The target is a polymerase beta nucleotidyltransferase domain-containing protein from an unclassified Nitrospirota bacterium.

Target sequence: MKEKIQKIFSAELVHKKLTEAFHVKFVVLFGSMASGAIKQDSDVDLGIFFEKKLAKKQEKEFVKYLKNLLQVDRLDAVCLNDASCSLRYELTQNGILLYEHHEDDYLSFCIRTFKQFEEMNFLNRHYYEMKIQELKEVG

Starting binder sequence: MIEELIEAYLRAGAEGDRSAYPALVRYVLEKIRESGDDDDDDEKIVKQARPIKKALKKEQKEYEKKQ

The predicted pose of the binder on its target:
Amino acid sequence: MKEKIQKIFSAELVHKKLTEAFHVKFVVLFGSMASGAIKQDSDVDLGIFFEKKLAKKQEKEFVKYLKNLLQVDRLDAVCLNDASCSLRYELTQNGILLYEHHEDDYLSFCIRTFKQFEEMNFLNRHYYEMKIQELKEVG
Amino acid sequence: MIEELIEAYLRAGAEGDRSAYPALVRYVLEKIRESGDDDDDDEKIVKQARPIKKALKKEQKEYEKKQ
């Protein structure tokens, strides 16, 4: 299944449609299908980063396009432009790049995500250490 | 460090070479920070990562030809 998806996204006609019709910068396969932890009835999980966010009508057209292209009923298409730092980081750890419009589009995304995740973890750790210390002083 | 990056890249395979990007990014960021450079601008990181990425893809292709 993974290899089939990778082959579908290698087609030039698909690249043209993704870029020109839907403003896609890159597409990543993630979740259980990418990591190899496949369960029965696993969804196809795609992370998509757009040059320009789609209007809601266009989003519906895009999801329909992907379902028909991949011939699947169960598709989870996540807009990475709006995704949480934690989700983006998780995606970069096991994700398989299916398509990128320009060389290094995805590498740049990984760099930004890694830096943001480090900052989030530093602040969260500091915050929780302070809260634990406050609780010790009360108790 | 570079040995771990090479192993990650070879395990990822030709079509999955981007799954090694976390190791590449970590390696480059550590090198910049070890040099005492406070400027870890995204463009600088990409510029340093690009030649390493290209070298790893070349080694991956050579490895695959020997198989």

All structures and outcomes described here are computed predictions, and none is an experimental measurement.

Step 1 changes the binder's Pro22 to Met, and predicted binding is improved. The starting design has no reliable docked position, whereas Met22, in the second helix, settles against the target's Tyr89, Thr92, Cys110 and Phe114. A flexible hydrophobic side chain probably suits this patch, and removing proline may also steady the helix. This design becomes the template, the basis for further changes.

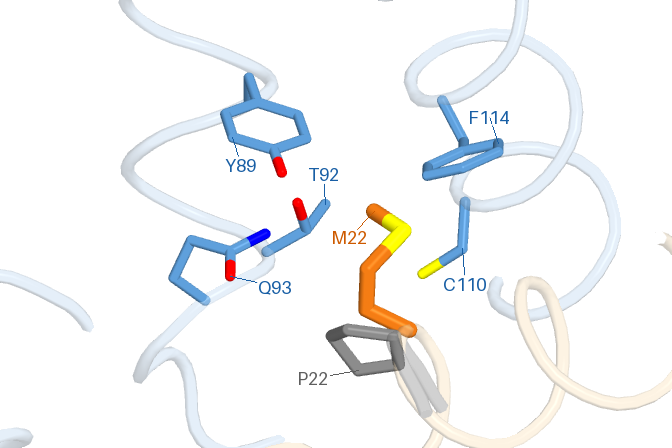
Pro22 to Met near target Tyr89, Thr92, Gln93, Cys110 and Phe114, with the old side chain gray, the new one orange and target residues blue. Dashes in these pictures mark polar contacts in a single prediction; some don't hold up in repeat predictions, and the text doesn't count them.

Step 2 combines Leu24 to Phe with Lys53 to Arg, and computed binding goes down sharply. In the template, Leu24 grazes target Leu107, while Lys53 in the third helix forms a salt bridge with target Asp104 and a hydrogen bond to the Glu103 backbone. The variant cannot be placed with confidence. Either larger side chain might fit poorly, and neither is kept.

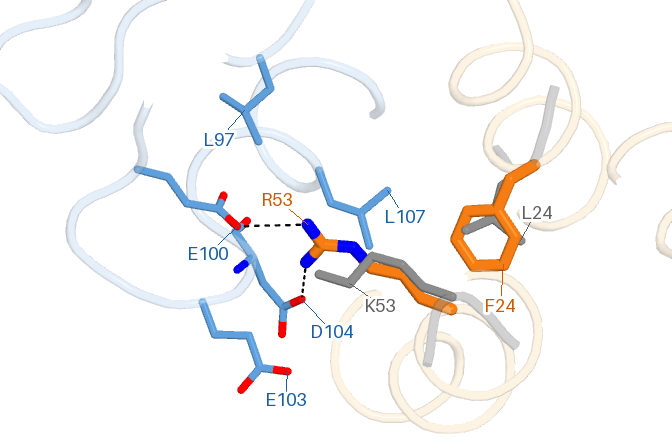
Leu24 to Phe and Lys53 to Arg, with target Glu103, Asp104 and Leu107.

In step 3, Arg33 to Met and Arg50 to Asn together are predicted to be very harmful. The arginines form salt bridges with the target's Glu118 and Asp104, respectively. Neutral replacements cannot pair charges in this way, which may explain why the binding pose becomes uncertain. The template stands.

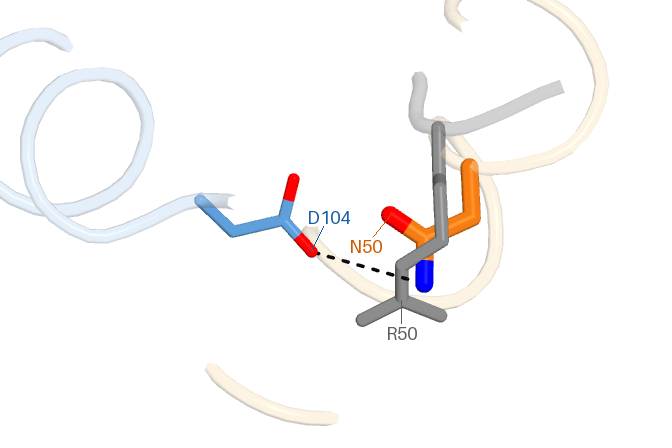
Arg50 to Asn beside target Asp104.

Step 4 makes Glu15 to Asp, Asp17 to Thr and Tyr21 to Arg, and the design is predicted to bind far worse. Glu15 only brushes target Lys2, as Asp17 does Gly95 and Ile96, but Tyr21 lies against target Tyr106, Leu107 and Cys110. Putting a charge on that hydrophobic surface is a plausible cause, though it is not tested alone. No dependable pose remains, and the changes are dropped.

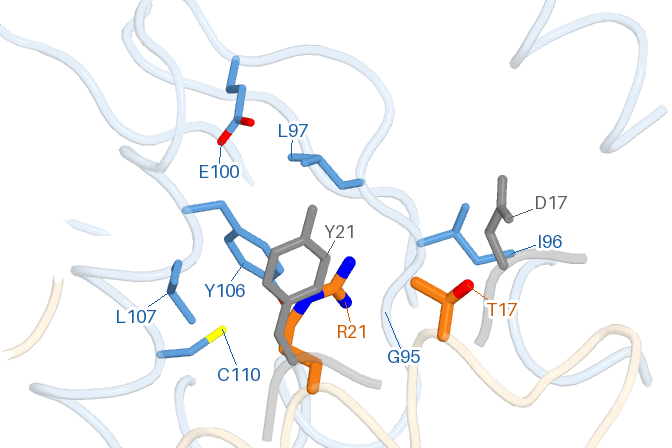
Tyr21 to Arg and Asp17 to Thr, with target Gly95, Ile96, Tyr106, Leu107 and Cys110.

With Asp17 to Pro and Arg33 to Ala, step 5 underperforms in silico. Proline restricts the binder loop beside target Gly95 and Ile96, and alanine cannot form the salt bridge to target Glu118. Either could account for the uncertain docking, and the template is retained.

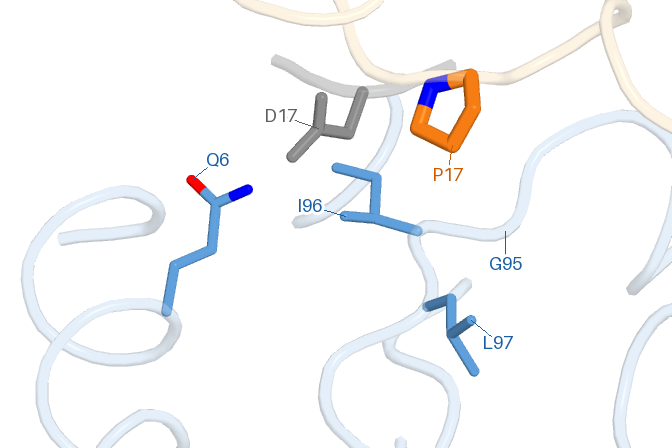
Asp17 to Pro near target Gln6, Gly95, Ile96 and Leu97.

Step 6 pairs Arg33 to Ser with Asp42 to Ala, and predicted binding is reduced. In the template, Asp42 rests on target Ile111 and forms a salt bridge with Lys115. The variant gives up this charge as well as the one facing Glu118, a likely reason it has no settled pose. It is set aside.

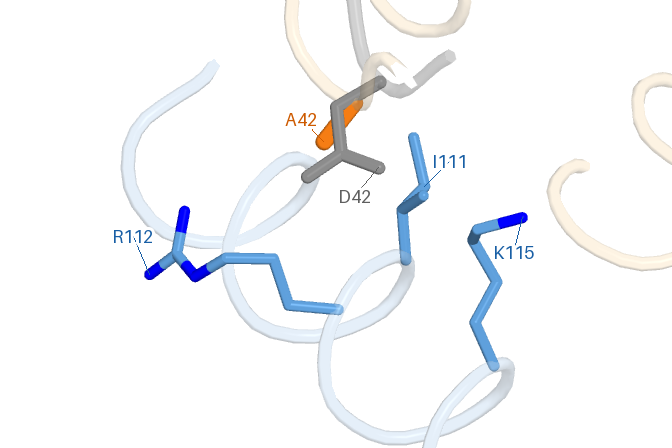
Asp42 to Ala near target Ile111, Arg112 and Lys115.

Step 7, Ala20 to Pro with Lys54 to His, outperforms the template in silico. Loop position 20 makes no lasting target contact as either residue. His54 hydrogen-bonds to target Glu103 in place of the former salt bridge, and the binder's Lys53 now pairs with that glutamate. The gain could come from this rearrangement or from proline stiffening the loop. Both changes enter the template.

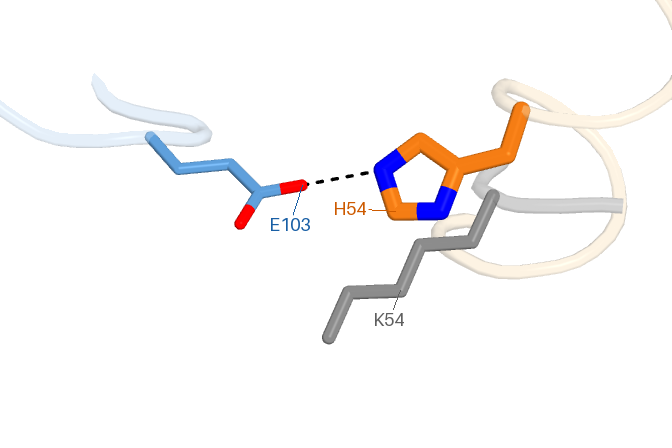
Lys54 to His beside target Glu103.

Step 8 introduces Ile45 to Val and Ala49 to Leu, which together are predicted to be strongly harmful. Ile45 sits against target Ile111, and Ala49 just reaches target Leu107. Shortening one side chain while enlarging the other may spoil the fit of the third helix. The pose is no longer reliable, and neither change is adopted.

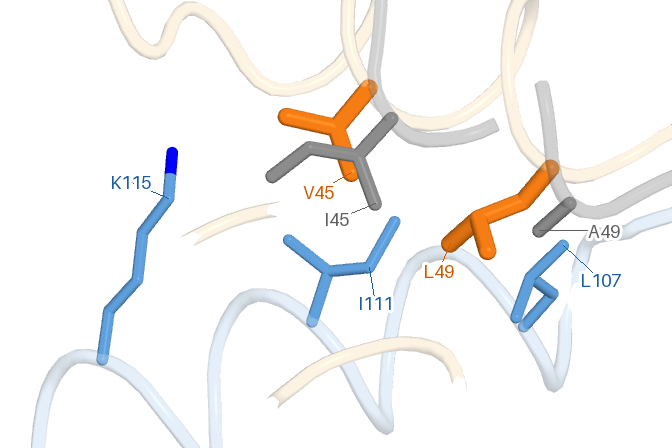
Ile45 to Val and Ala49 to Leu, with target Leu107, Ile111 and Lys115.

Step 9 changes Tyr21 to His, Asp40 to Ala and Val46 to Leu, and computed binding goes up. His21 stays on target Tyr106 and Leu107 but loses Cys110. Ala40 keeps the hydrogen bond to target Lys115, which uses the binder's backbone. The longer Leu46 adds target Leu107 to its contacts with Asp104 and Ile111.

Elsewhere, binder Arg26 gains a hydrogen bond to target Gln93, Ile45 reaches Lys115, and His54 packs against Glu103, which loses its salt bridge to Lys53. Fuller packing may explain the gain, but no single change can be credited. All three join the template.

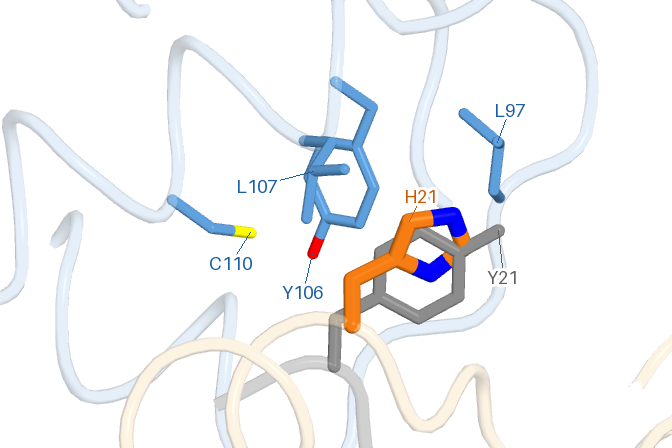
Tyr21 to His near target Leu97, Tyr106, Leu107 and Cys110.

In step 10, Arg33 to His alone is predicted to bind worse. Histidine, shorter and mostly uncharged, loses the salt bridge to target Glu118 and finds no steady partner. Binder Lys53 picks up target Glu100, while Arg50 stops packing against Asp104. Together with steps 3, 5 and 6, this suggests that position 33 needs a long, positive side chain. Arg33 stays.

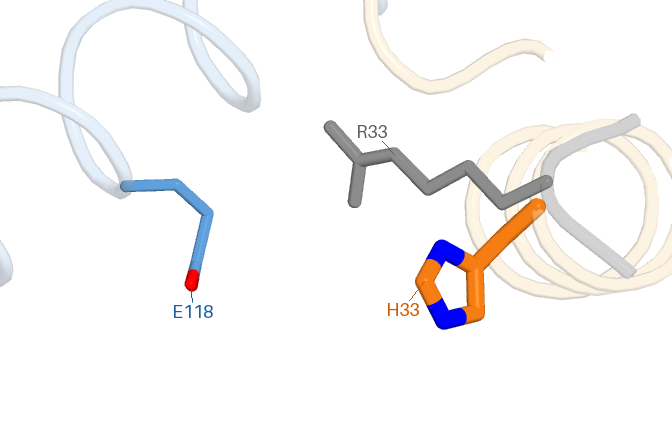
Arg33 to His beside target Glu118.

Step 11 makes Gly16 to Leu and Met22 to Gln, and predicted binding is reduced. Position 16 loses its light contact with target Lys2, Gln6 and Ile96. Gln22 hydrogen-bonds to target Thr92, Gln93 and the Tyr89 backbone, but gives up methionine's packing on Cys110, Thr113 and Phe114, and binder Arg26 loses its bond to Gln93. The new polar contacts may not repay the lost hydrophobic ones, although the loop change could also contribute. The template is unchanged.

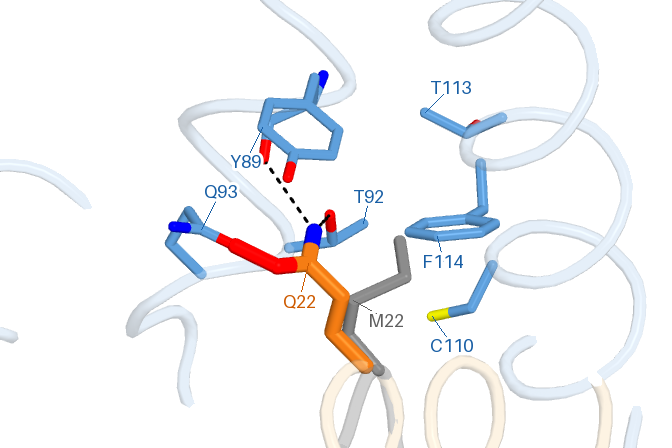
Met22 to Gln with target Tyr89, Thr92, Gln93, Cys110, Thr113 and Phe114.

Leu29 to Ile and Gln48 to Val, in step 12, are together predicted to be helpful. Position 29 packs against target Phe114 before and after, position 48 stays clear of the target, and binder Arg50 loses its packing on Asp104. These contacts do not explain the improvement. Both changes are carried into the template.

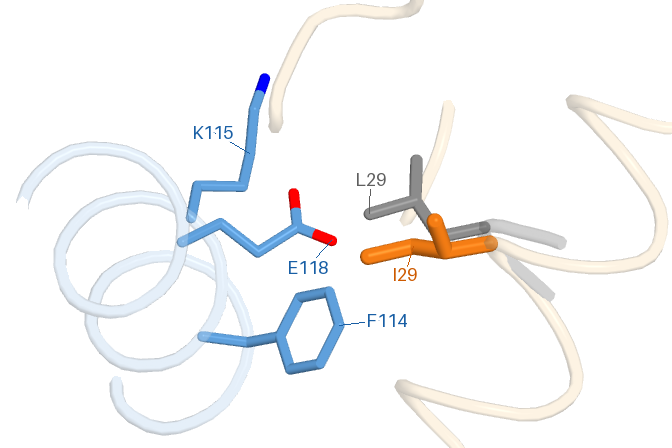
Leu29 to Ile near target Phe114, Lys115 and Glu118.

Step 13 makes Ile45 to Val on its own, and computed binding goes down. Valine still touches target Ile111 but no longer reaches Lys115. Binder Leu24 also leaves target Leu107, while Arg50 regains its packing. Isoleucine's extra carbon appears to fill useful space, so Ile45 remains.

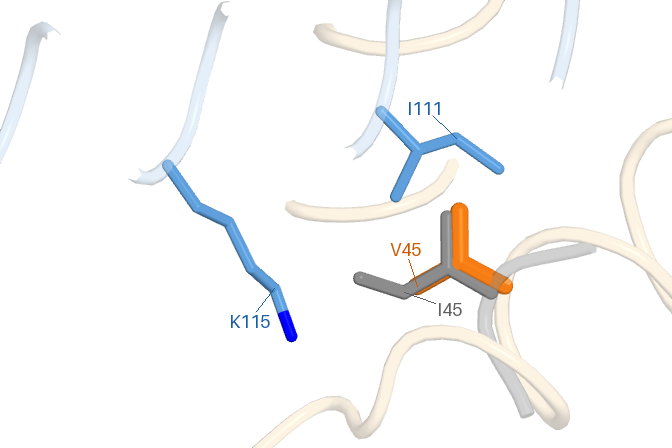
Ile45 to Val with target Ile111 and Lys115.

In step 14, Gly13 to Val underperforms in silico. Neither residue makes steady target contact from this first-helix position. However, binder Arg18 comes away from target Asn94, and Ser19 loses its hydrogen bonds to the backbone of Gly95 and Leu97. Added bulk probably displaces the loop that carries them, and glycine is kept.

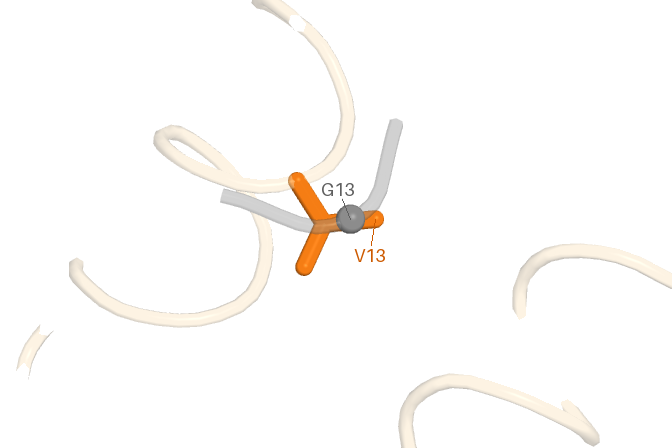
Gly13 to Val, with the old binder laid onto the new pose and no target residue close enough to draw.

Step 15 combines Arg26 to Gly with Ala55 to Met, and the design is predicted to bind worse. Arg26 hydrogen-bonds to target Gln93 and lies against Phe114, whereas glycine barely reaches the ring and may loosen the helix. Binder Ser19 also loses its bond to target Leu97. Position 55 is off the interface, so losing arginine is the likelier cause. Neither change is retained.

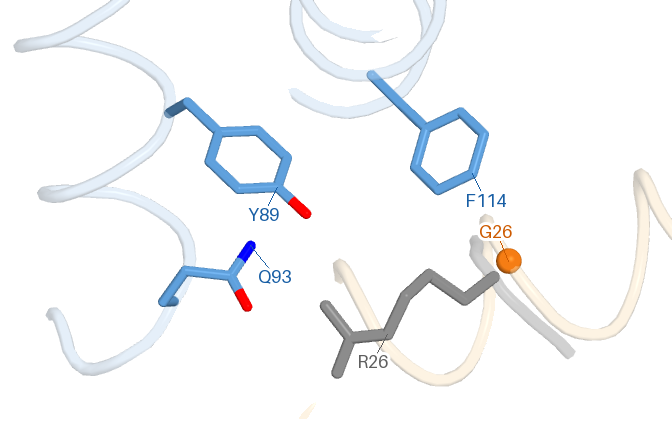
Arg26 to Gly near target Tyr89, Gln93 and Phe114.

For step 16, Ile32 to Phe with Ala55 to Met, predicted binding is reduced. Neither position holds a target contact, yet the interface shifts. Binder Asp17, Arg50 and Lys53 gain contacts with target Lys2, Asp104 and Glu103, respectively, while Leu24 loses Leu107 and Ile45 loses Lys115. Larger side chains may alter how the binder's helices fit together. The template stands.

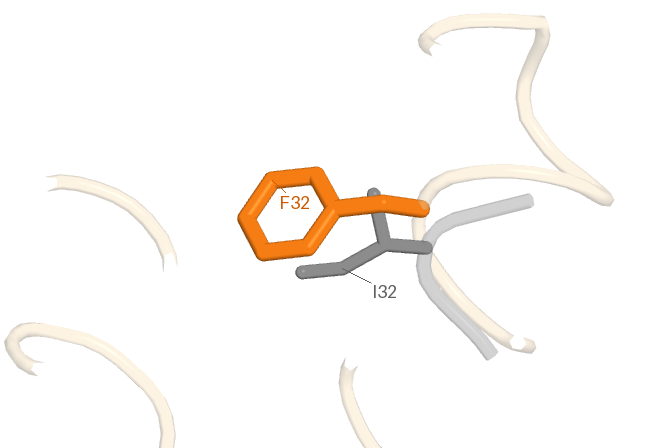
Ile32 to Phe, with no target residue close enough to draw.

Step 17, Arg18 to Ile, is predicted to be harmful. Arginine lies along target Asn94, whereas isoleucine only grazes Gln93. Binder Ser19 trades its backbone partners, target Gly95 and Leu97, for Thr92 and Gln93, and His21 loses Leu107. The branched side chain seems to shift the loop into a less favorable position, and Arg18 is kept.

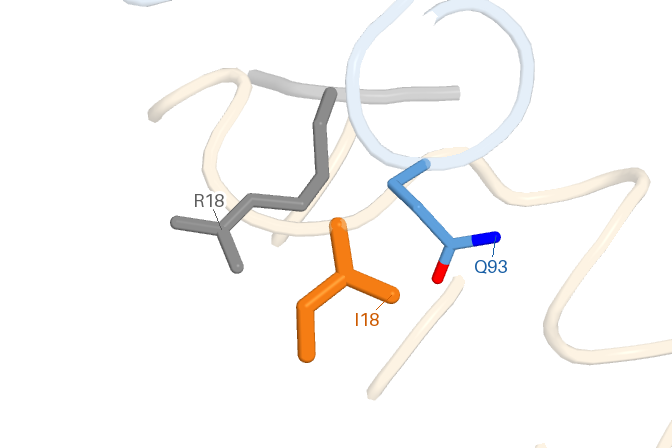
Arg18 to Ile near target Gln93, with the old binder laid onto the new pose.

Step 18 makes Glu43 to Ala, Ile45 to Val and Ile52 to Val, and computed binding goes down. Positions 43 and 52 have no steady target partners, and Val45 again loses target Lys115. Binder Asp39 gains a backbone hydrogen bond to that lysine, but Ser19 loses Gly95 and Leu24 loses Leu107. Step 13 suggests that Val45 alone could explain the decline. All three changes are discarded.

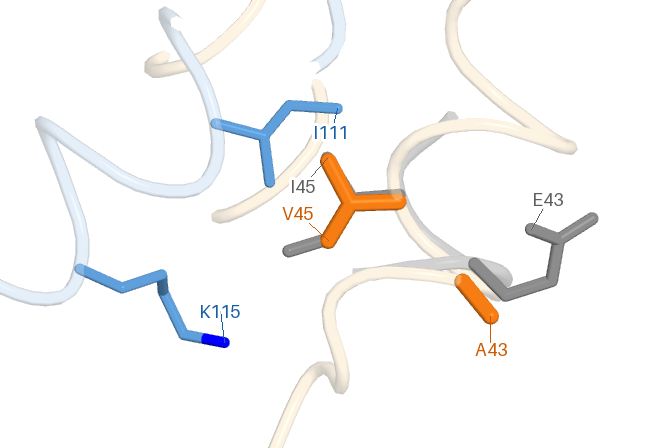
Ile45 to Val and Glu43 to Ala, with target Ile111 and Lys115.

In step 19, Leu5 to Ala underperforms the template in silico. This first-helix position makes no steady target contact, but binder Leu24 slips off target Leu107 as Arg50 regains packing on Asp104. Leucine may support the binder's own fold, and it stays.

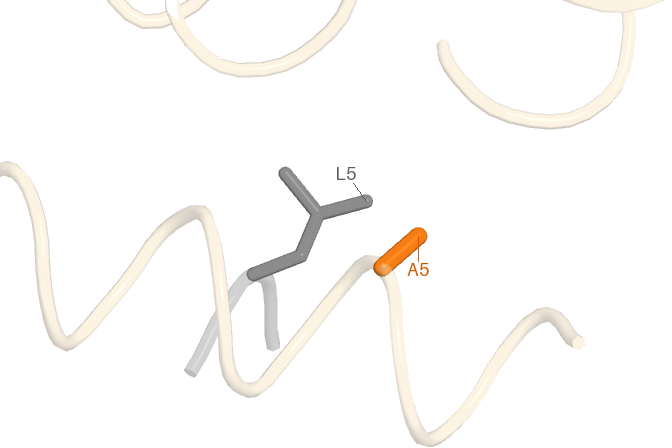
Leu5 to Ala, with the old binder laid onto the new pose and no target residue close enough to draw.

The best design is the template from step 12, which has a confidently modelled interface and is predicted to bind far better than the start. It carries Ala20 to Pro, Tyr21 to His, Pro22 to Met, Leu29 to Ile, Asp40 to Ala, Val46 to Leu, Gln48 to Val and Lys54 to His.

Final binder sequence: MIEELIEAYLRAGAEGDRSPHMALVRYVIEKIRESGDDDADDEKILKVARPIKHALKKEQKEYEKKQ

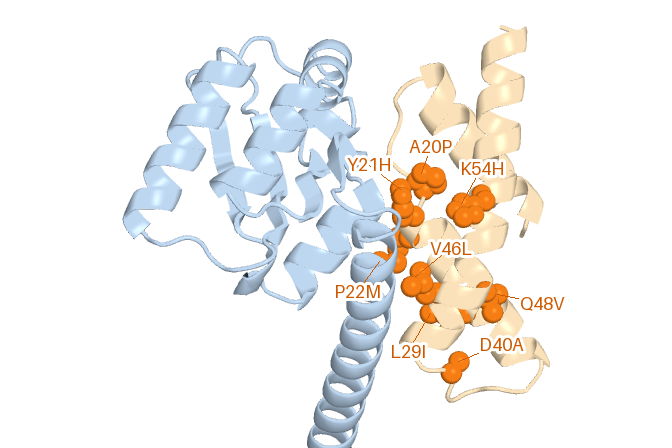
The final complex, with the target pale blue, the binder pale orange and side chains that differ from the start as orange spheres.

For this target, the predictions favor a largely hydrophobic center. Binder Met22 covers the patch around target Tyr89, Cys110 and Phe114, with Val25 and Ile29 also on Phe114. His21, Leu24, Ile45 and Leu46 cover the neighboring surface of target Tyr106, Leu107 and Ile111. Around this center, the predictions favor complementary polar groups: binder Arg33 for target Glu118, Asp42 for Lys115, Arg50 and Lys53 for Asp104, Arg26 for Gln93, and His54 for Glu103. They also favor a loop that holds binder Ser19 against the backbone of target Gly95 and Leu97.

The clearest things to avoid, each predicted to be harmful alone, are shortening Ile45 or Leu5, replacing Arg33 with histidine, and placing a branched side chain at position 13 or 18. Gln22, Arg21 and Gly26 also look unfavorable, although each is seen only alongside other changes.